Researcher: The target is an expansin-like EG45 domain-containing protein: MKPNYKIRIIFILLICSFFVCNNQHSIELPNTISCTDPVEIHSGVATYYDFADGSGNCCFPPTPDDLMVGAMNHTDYDNSYACGSCVEIDGPEGKIQIRIVDQCPECKDGHIDLSPLAFSKIAPLEHGVVPISWKRIPCKVNGPIVYHFKAGCNPWWIAIQVRNHRNPVLKLEFGNRLGIFSEIPRTTYNYFIKGDGLGSGPFVFRVTDLFGHQLTDTISFPPNDTGEVSGKGQFPLCGEEN

The starting minibinder is: SPEEELNQLSEEELSGFVNQLAKQGDPDPLRNFLKRLVSRGRVPDSVFSLASNPELFREVFDELPEEIEEILSR

Predicted structure:
Amino acid sequence: MKPNYKIRIIFILLICSFFVCNNQHSIELPNTISCTDPVEIHSGVATYYDFADGSGNCCFPPTPDDLMVGAMNHTDYDNSYACGSCVEIDGPEGKIQIRIVDQCPECKDGHIDLSPLAFSKIAPLEHGVVPISWKRIPCKVNGPIVYHFKAGCNPWWIAIQVRNHRNPVLKLEFGNRLGIFSEIPRTTYNYFIKGDGLGSGPFVFRVTDLFGHQLTDTISFPPNDTGEVSGKGQFPLCGEEN
Amino acid sequence: SPEEELNQLSEEELSGFVNQLAKQGDPDPLRNFLKRLVSRGRVPDSVFSLASNPELFREVFDELPEEIEEILSR
Repeated sequence: MKPNYKIRIIFILLICSFFVCNNQHSIELPNTISCTDPVEIHSGVATYYDFADGSGNCCFPPTPDDLMVGAMNHTDYDNSYACGSCVEIDGPEGKIQIRIVDQCPECKDGHIDLSPLAFSKIAPLEHGVVPISWKRIPCKVNGPIVYHFKAGCNPWWIAIQVRNHRNPVLKLEFGNRLGIFSEIPRTTYNYFIKGDGLGSGPFVFRVTDLFGHQLTDTISFPPNDTGEVSGKGQFPLCGEEN
Repeated sequence: SPEEELNQLSEEELSGFVNQLAKQGDPDPLRNFLKRLVSRGRVPDSVFSLASNPELFREVFDELPEEIEEILSR
């Protein structure tokens, strides 16, 4: 046996033994929350912006039949992690539920910039700025999650957006032939981009939501390498896991 | 693999693909593909026909490293 090979084996075994002991002390993954955790309540203000049509920095298509949408302040937008998530807003004249589709970069922590339609359900438009509290809620969705292939996808560059998700999307991973998953980096405009590509497919994608629920799909390029491809399932509600 | 698939492309196929990406108008996939070709010494001469879309060419070229410019000026 070559000396380097023996040294490598011994080094690996010693590291594994050491990490097992230490890892039992701090194995909790960052960025996920438990379904039993209290829901965080945010405080701030609501405003409204003209021409809210469901599009925005999250790069969703317009939704002319659903204008219950808003732009999240910079902090809570969280580099697109808020995109496609839903919130319940408690305002002066009632509660509403909206979907986050955009960012308001100049808005302060806790501020949500609403469509005029959404704002009008919690206050008269002439009030301009009103106090709110809000919390993240599951979205009311029908059908499975959807993968959108950005125009320009090819075997050497791929950009994927996850749509129609009940819970906020935490990460997207790609599985190799050995079943090893690797994270695909997320942009601030809500696409996961693999700059060196993933080849021609099919792709094994694993999507993880805020609560650690996972969905795995085998997906191929759609016709013309751009457009939507439906997954097979949807994230469960907390308390309805299998 | 992506690398094996790239290696199987002819120079004519590389040129056609560069032109296809240019027609889509998004500088990011085009810039990324050109960087990949530069690093492998496989930039087709037709890449200079991108000057027919000078705004896209400028966006792609302005973010390319000096080594890409050096290779393309051969």

Every structure and outcome here comes from computation, not measurement.

The first candidate carries p.Pro2Phe, p.Leu6Tyr and p.Arg36Val. Binder Pro2 rests on target Leu198 and Gly199, and its backbone hydrogen-bonds to target Trp156. Binder Leu6 and Arg36 touch that tryptophan, Arg36 also bonding to its backbone. Is this an upgrade for binding?

Modeller: No, it's a predicted downgrade, with no reliable docking. Aromatics in the first helix may crowd the target's loops, but the mutations can't be judged separately.

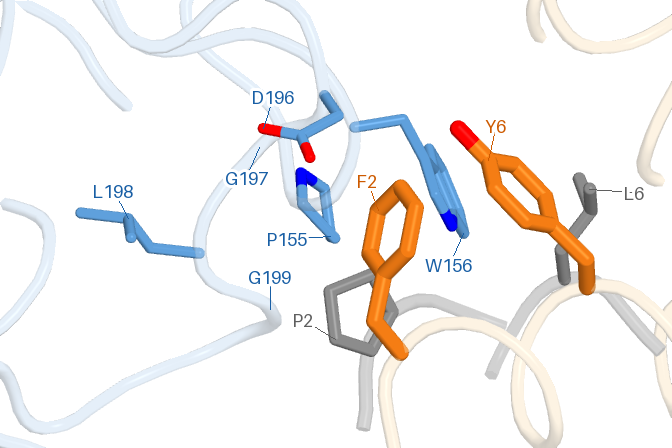
Mutations p.Pro2Phe and p.Leu6Tyr overlaid on the earlier pose near target Trp156 and Leu198, with old side chains gray, new ones orange and target residues blue. Throughout, dashed lines are the polar contacts of just the one model drawn; the text follows the consensus of the predictions, so the two can differ.

Researcher: Next are p.Glu5Arg and p.Asn32Val. Binder Glu5 touches target Gly199 and hydrogen-bonds to Ser200; binder Asn32 touches target Trp157 and bonds to Gly195's backbone. Is binding gained or reduced?

Modeller: Reduced, by prediction, and the binder's placement is uncertain. Both mutations replace hydrogen-bonding side chains, so either could be responsible.

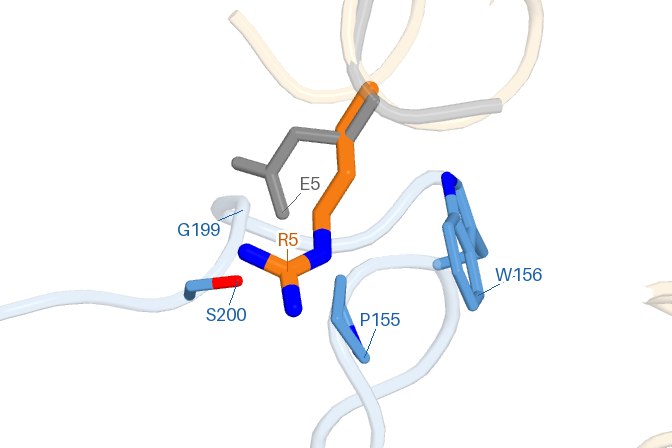
Mutation p.Glu5Arg overlaid on the earlier pose near target Gly199 and Ser200.

Researcher: Alone, p.Arg36Gln replaces the arginine lying against target Trp156. I need something at least as good as the incumbent. Does it clear that bar?

Modeller: Yes, it's predicted to surpass it by far, and becomes the incumbent. Binder Gln36 keeps the bond to target Trp156's backbone and now leans on target Asp196, though binder Asn32 loses its hydrogen bond. A compact amide may fit between these loops better than arginine's broad tip.

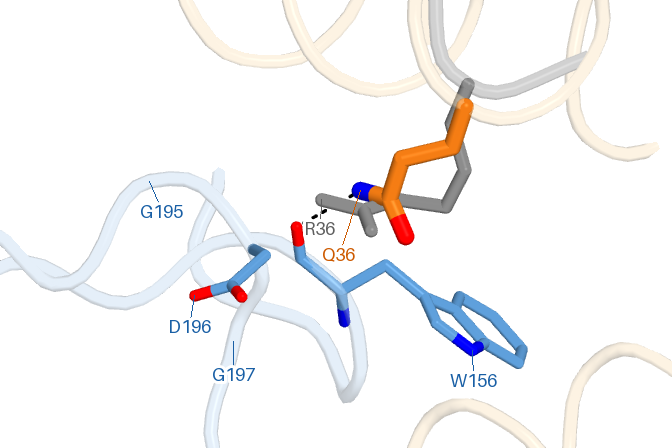
Mutation p.Arg36Gln beside target Trp156, Gly195 and Asp196.

Researcher: Binder Phe33, in the third helix, presses against target Trp156. Is p.Phe33Leu an upgrade?

Modeller: No, it's a large predicted downgrade. Leucine still reaches the tryptophan and binder Gln24 gains a bond to target Gly152's backbone, but binder Gln36 leaves target Asp196. The aromatic ring probably supports the tryptophan better.

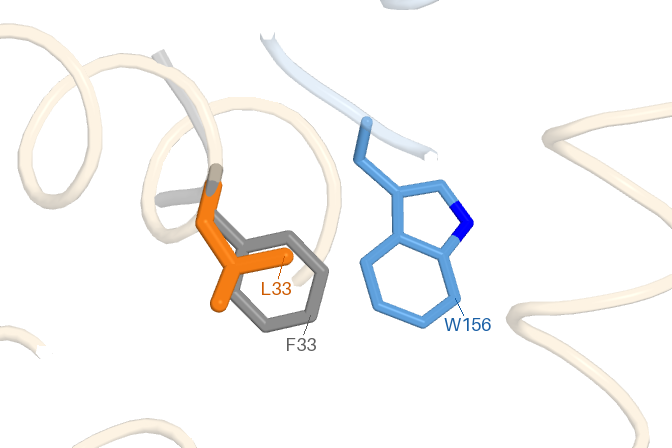
Mutation p.Phe33Leu beside target Trp156.

Researcher: Now p.Glu5Ile, p.Glu11Lys and p.Gln36Arg. Binder Glu5 bonds to target Ser200, binder Glu11 has no lasting contact, and binder Gln36 meets target Trp156 and Asp196. Is binding gained or reduced?

Modeller: Sharply reduced in the prediction, with no dependable pose. Isoleucine can't make glutamate's hydrogen bonds, and arginine reverses the earlier gain; both may contribute.

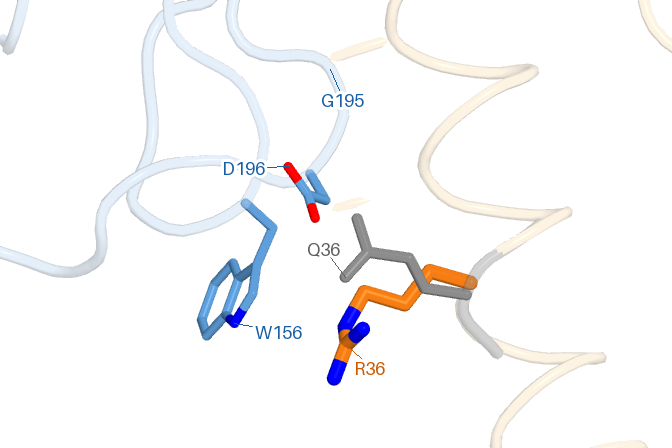
Mutation p.Gln36Arg overlaid on the earlier pose near target Trp156 and Asp196.

Researcher: Binder Val38, in the third helix, makes no consistent target contact. Does p.Val38Met at least match the incumbent?

Modeller: No, it's predicted to fall short. Methionine finds no steady partner either, and the pose moves. The contacts don't explain the loss.

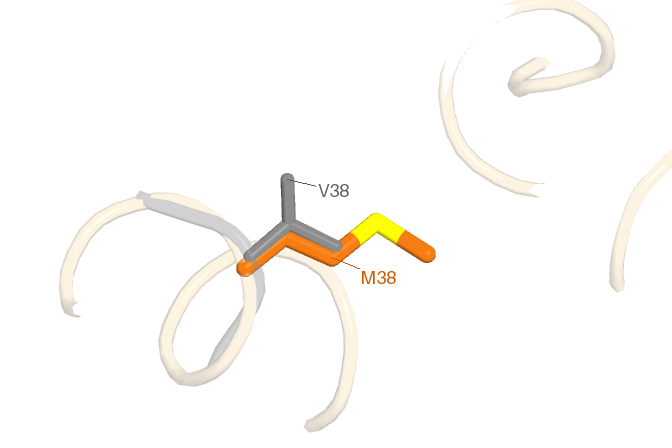
Mutation p.Val38Met, with no target residue near enough to draw.

Researcher: This candidate combines p.Phe17Trp, p.Val38Met and p.Pro65Glu. Of these binder sites, only Phe17, in the second helix, steadily touches the target, at Asn154 and Trp156. Is it an upgrade?

Modeller: Yes, a predicted upgrade, and all three mutations carry forward. Binder Trp17 keeps those contacts and adds target Pro155. As the pose adjusts, binder Gln24 touches and bonds to target Gly152, while binder Gln36 leaves target Asp196. The larger ring plausibly covers more of the loop, though its contribution isn't isolated.

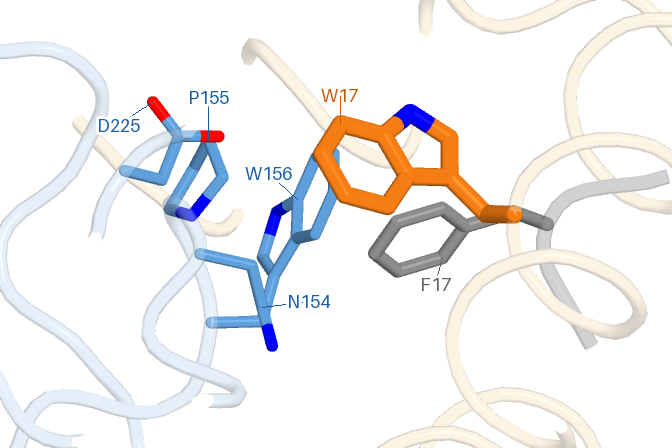
Mutation p.Phe17Trp beside target Asn154, Pro155 and Trp156.

Researcher: Take p.Pro2Tyr with p.Trp17Met. The proline sits against target Leu198 and Gly199, the tryptophan against target Asn154 through Trp156. Is binding gained or reduced?

Modeller: Predicted binding drops steeply, and no clear arrangement emerges. Losing the compact proline, the broad ring or both could explain it.

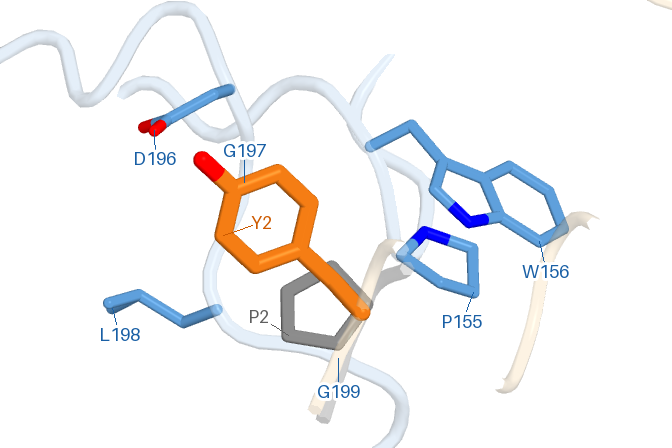
Mutation p.Pro2Tyr overlaid on the earlier pose near target Trp156, Leu198 and Gly199.

Researcher: Then p.Pro2Leu changes only that proline, whose backbone bonds to target Trp156. Does it meet the incumbent's standard?

Modeller: No, it's computed to fall far short, without a trustworthy pose. Hydrophobicity alone seems insufficient; proline's rigid ring may position the start of the helix for that bond.

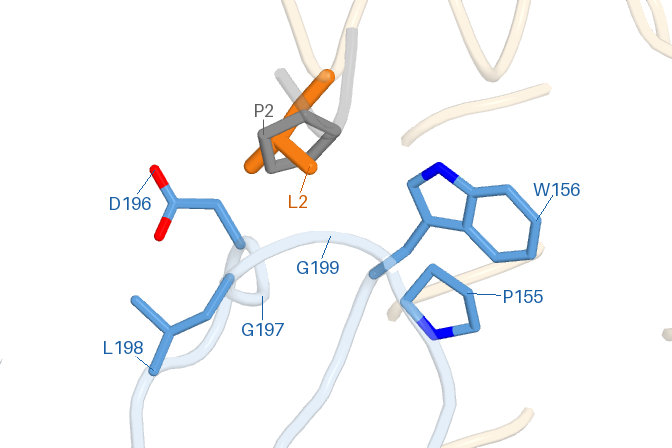
Mutation p.Pro2Leu overlaid on the earlier pose near target Trp156 and Leu198.

Researcher: Binder Leu9, in a loop, also touches target Trp156. Is p.Leu9Trp an upgrade?

Modeller: No, it's a major predicted downgrade, leaving the new contacts uncertain. Several binder side chains already surround the target's tryptophan, so there may be no room for another large ring.

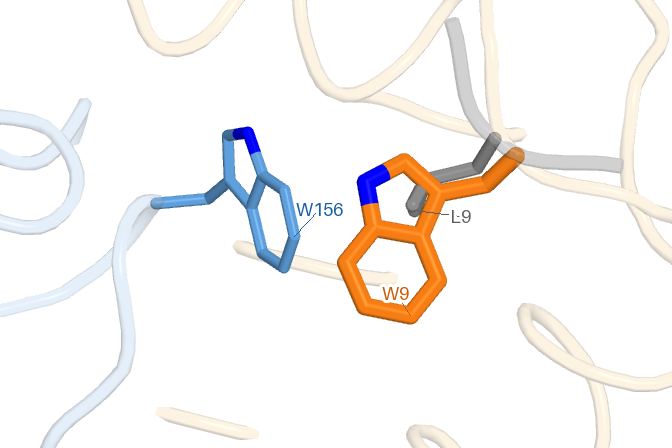
Mutation p.Leu9Trp overlaid on the earlier pose near target Trp156.

Researcher: Binder Pro29, in the third helix, nestles against target Gly152 and Trp157. Is binding gained or reduced with p.Pro29Asp?

Modeller: Greatly reduced, as modelled, with no settled placement. Burying a charge where a nonpolar ring meets tryptophan is probably costly.

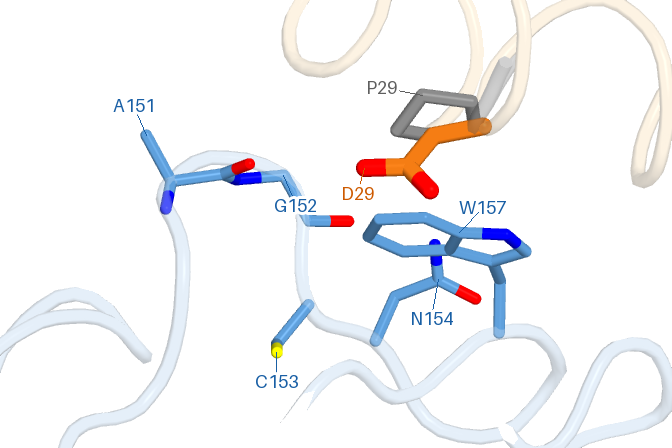
Mutation p.Pro29Asp overlaid on the earlier pose near target Gly152 and Trp157.

Researcher: Together, p.Glu5Arg and p.Pro29Val replace partners of target Ser200 and Trp157, respectively. Is this candidate at least the incumbent's equal?

Modeller: No, it's predicted to be far weaker, and its docking is unresolved. Valine may lack proline's fit, but arginine could do the damage alone by disrupting the bonds to target Ser200.

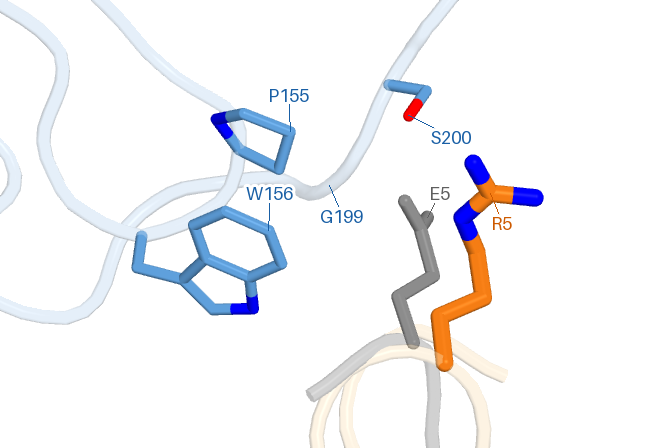
Mutation p.Glu5Arg overlaid on the earlier pose near target Trp156 and Ser200.

Researcher: Binder Leu21, in the second helix, contacts target Asn154. Is p.Leu21Ile an upgrade?

Modeller: Yes, it's a predicted upgrade and the new incumbent. Isoleucine touches the same asparagine in a shifted pose. Branching nearer the backbone may improve the fit, though the contacts don't reveal why.

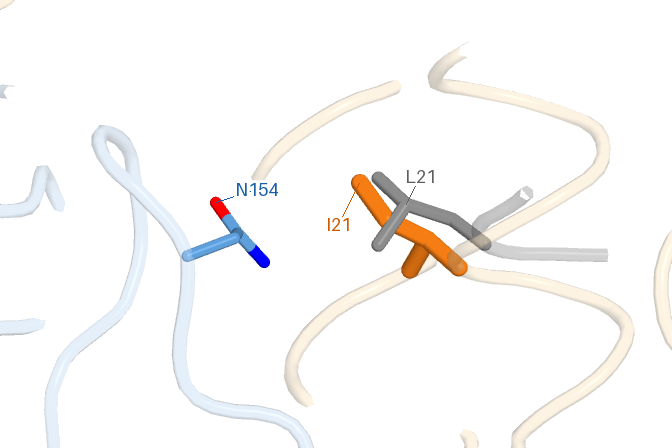
Mutation p.Leu21Ile near target Asn154, with the old binder overlaid on the new pose.

Researcher: Consider p.Leu6Val, p.Met38Ile and p.Ile68Met. Binder Leu6 lies against target Trp156; the other two have no stable target contact. Is binding gained or reduced?

Modeller: Much reduced, by prediction. The binder repositions, with its Val6 and Gln36 touching target Trp156 and the other mutated sites still unengaged. Shorter valine may pack less snugly, or the other mutations may disturb the fold.

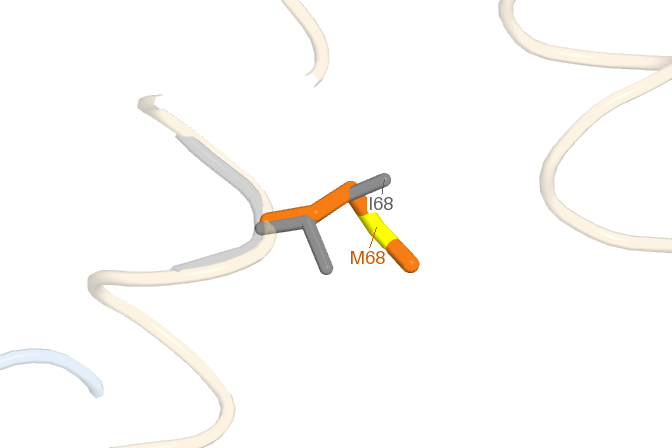
Mutation p.Ile68Met, with the old binder overlaid on the new pose and no target residue near enough to draw.

Researcher: Now p.Gln20Arg and p.Gln36Lys. Binder Gln20, in the second helix, only grazes target Asp225, while binder Gln36 bonds to target Trp156's backbone. Does this clear the incumbent's bar?

Modeller: Yes, it's predicted to surpass it, and both mutations stay. Binder Arg20 forms a salt bridge with target Asp225. Binder Lys36 lies along target Trp156 and bonds to Gly195's backbone, while binder Asp28 loses contact with target Trp157. Charge pairing and lysine's slender reach may both help.

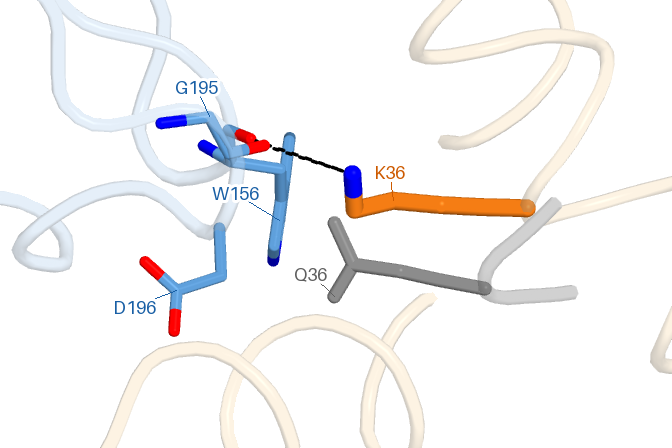
Mutation p.Gln36Lys beside target Trp156, Gly195 and Asp196.

Researcher: Which design is best overall?

Modeller: That one, predicted to bind far better than the start. It carries p.Phe17Trp, p.Gln20Arg, p.Leu21Ile, p.Arg36Lys, p.Val38Met and p.Pro65Glu: SPEEELNQLSEEELSGWVNRIAKQGDPDPLRNFLKKLMSRGRVPDSVFSLASNPELFREVFDELEEEIEEILSR

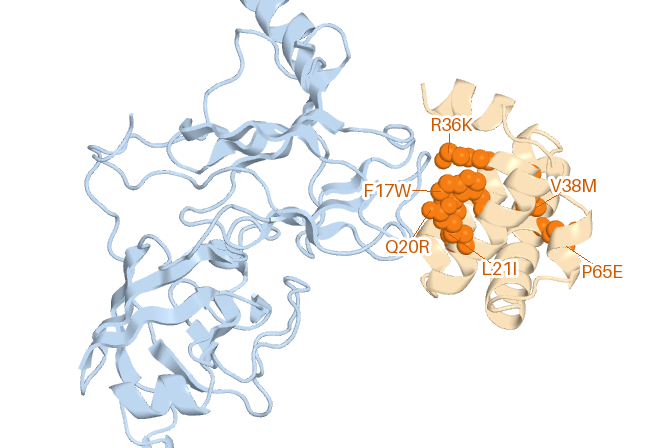
The final complex, with the target pale blue, the binder pale orange and side chains that differ from the start as orange spheres.

Researcher: What does this target want from a binder?

Modeller: The predictions favor a closely fitted nonpolar pocket around target Trp156, built from binder Leu6, Leu9 and the aromatic Trp17 and Phe33, with branched Ile21 against target Asn154. They favor keeping the binder's compact Pro2 and Pro29 against the neighboring loops.

Around that core, the favored design has polar partners: binder Glu5 for target Ser200, binder Asn32 and Lys36 for target Gly195, binder Asp26 for target Lys150, and binder Arg20 for target Asp225. The binder's Trp17, Arg20 and Lys36 each arrive with other mutations, so their individual value is uncertain.

On the binder, the predictions argue against arginine at 36, leucine at 2 or 33, tryptophan at 9 and aspartate at 29, and more tentatively against replacing Glu5.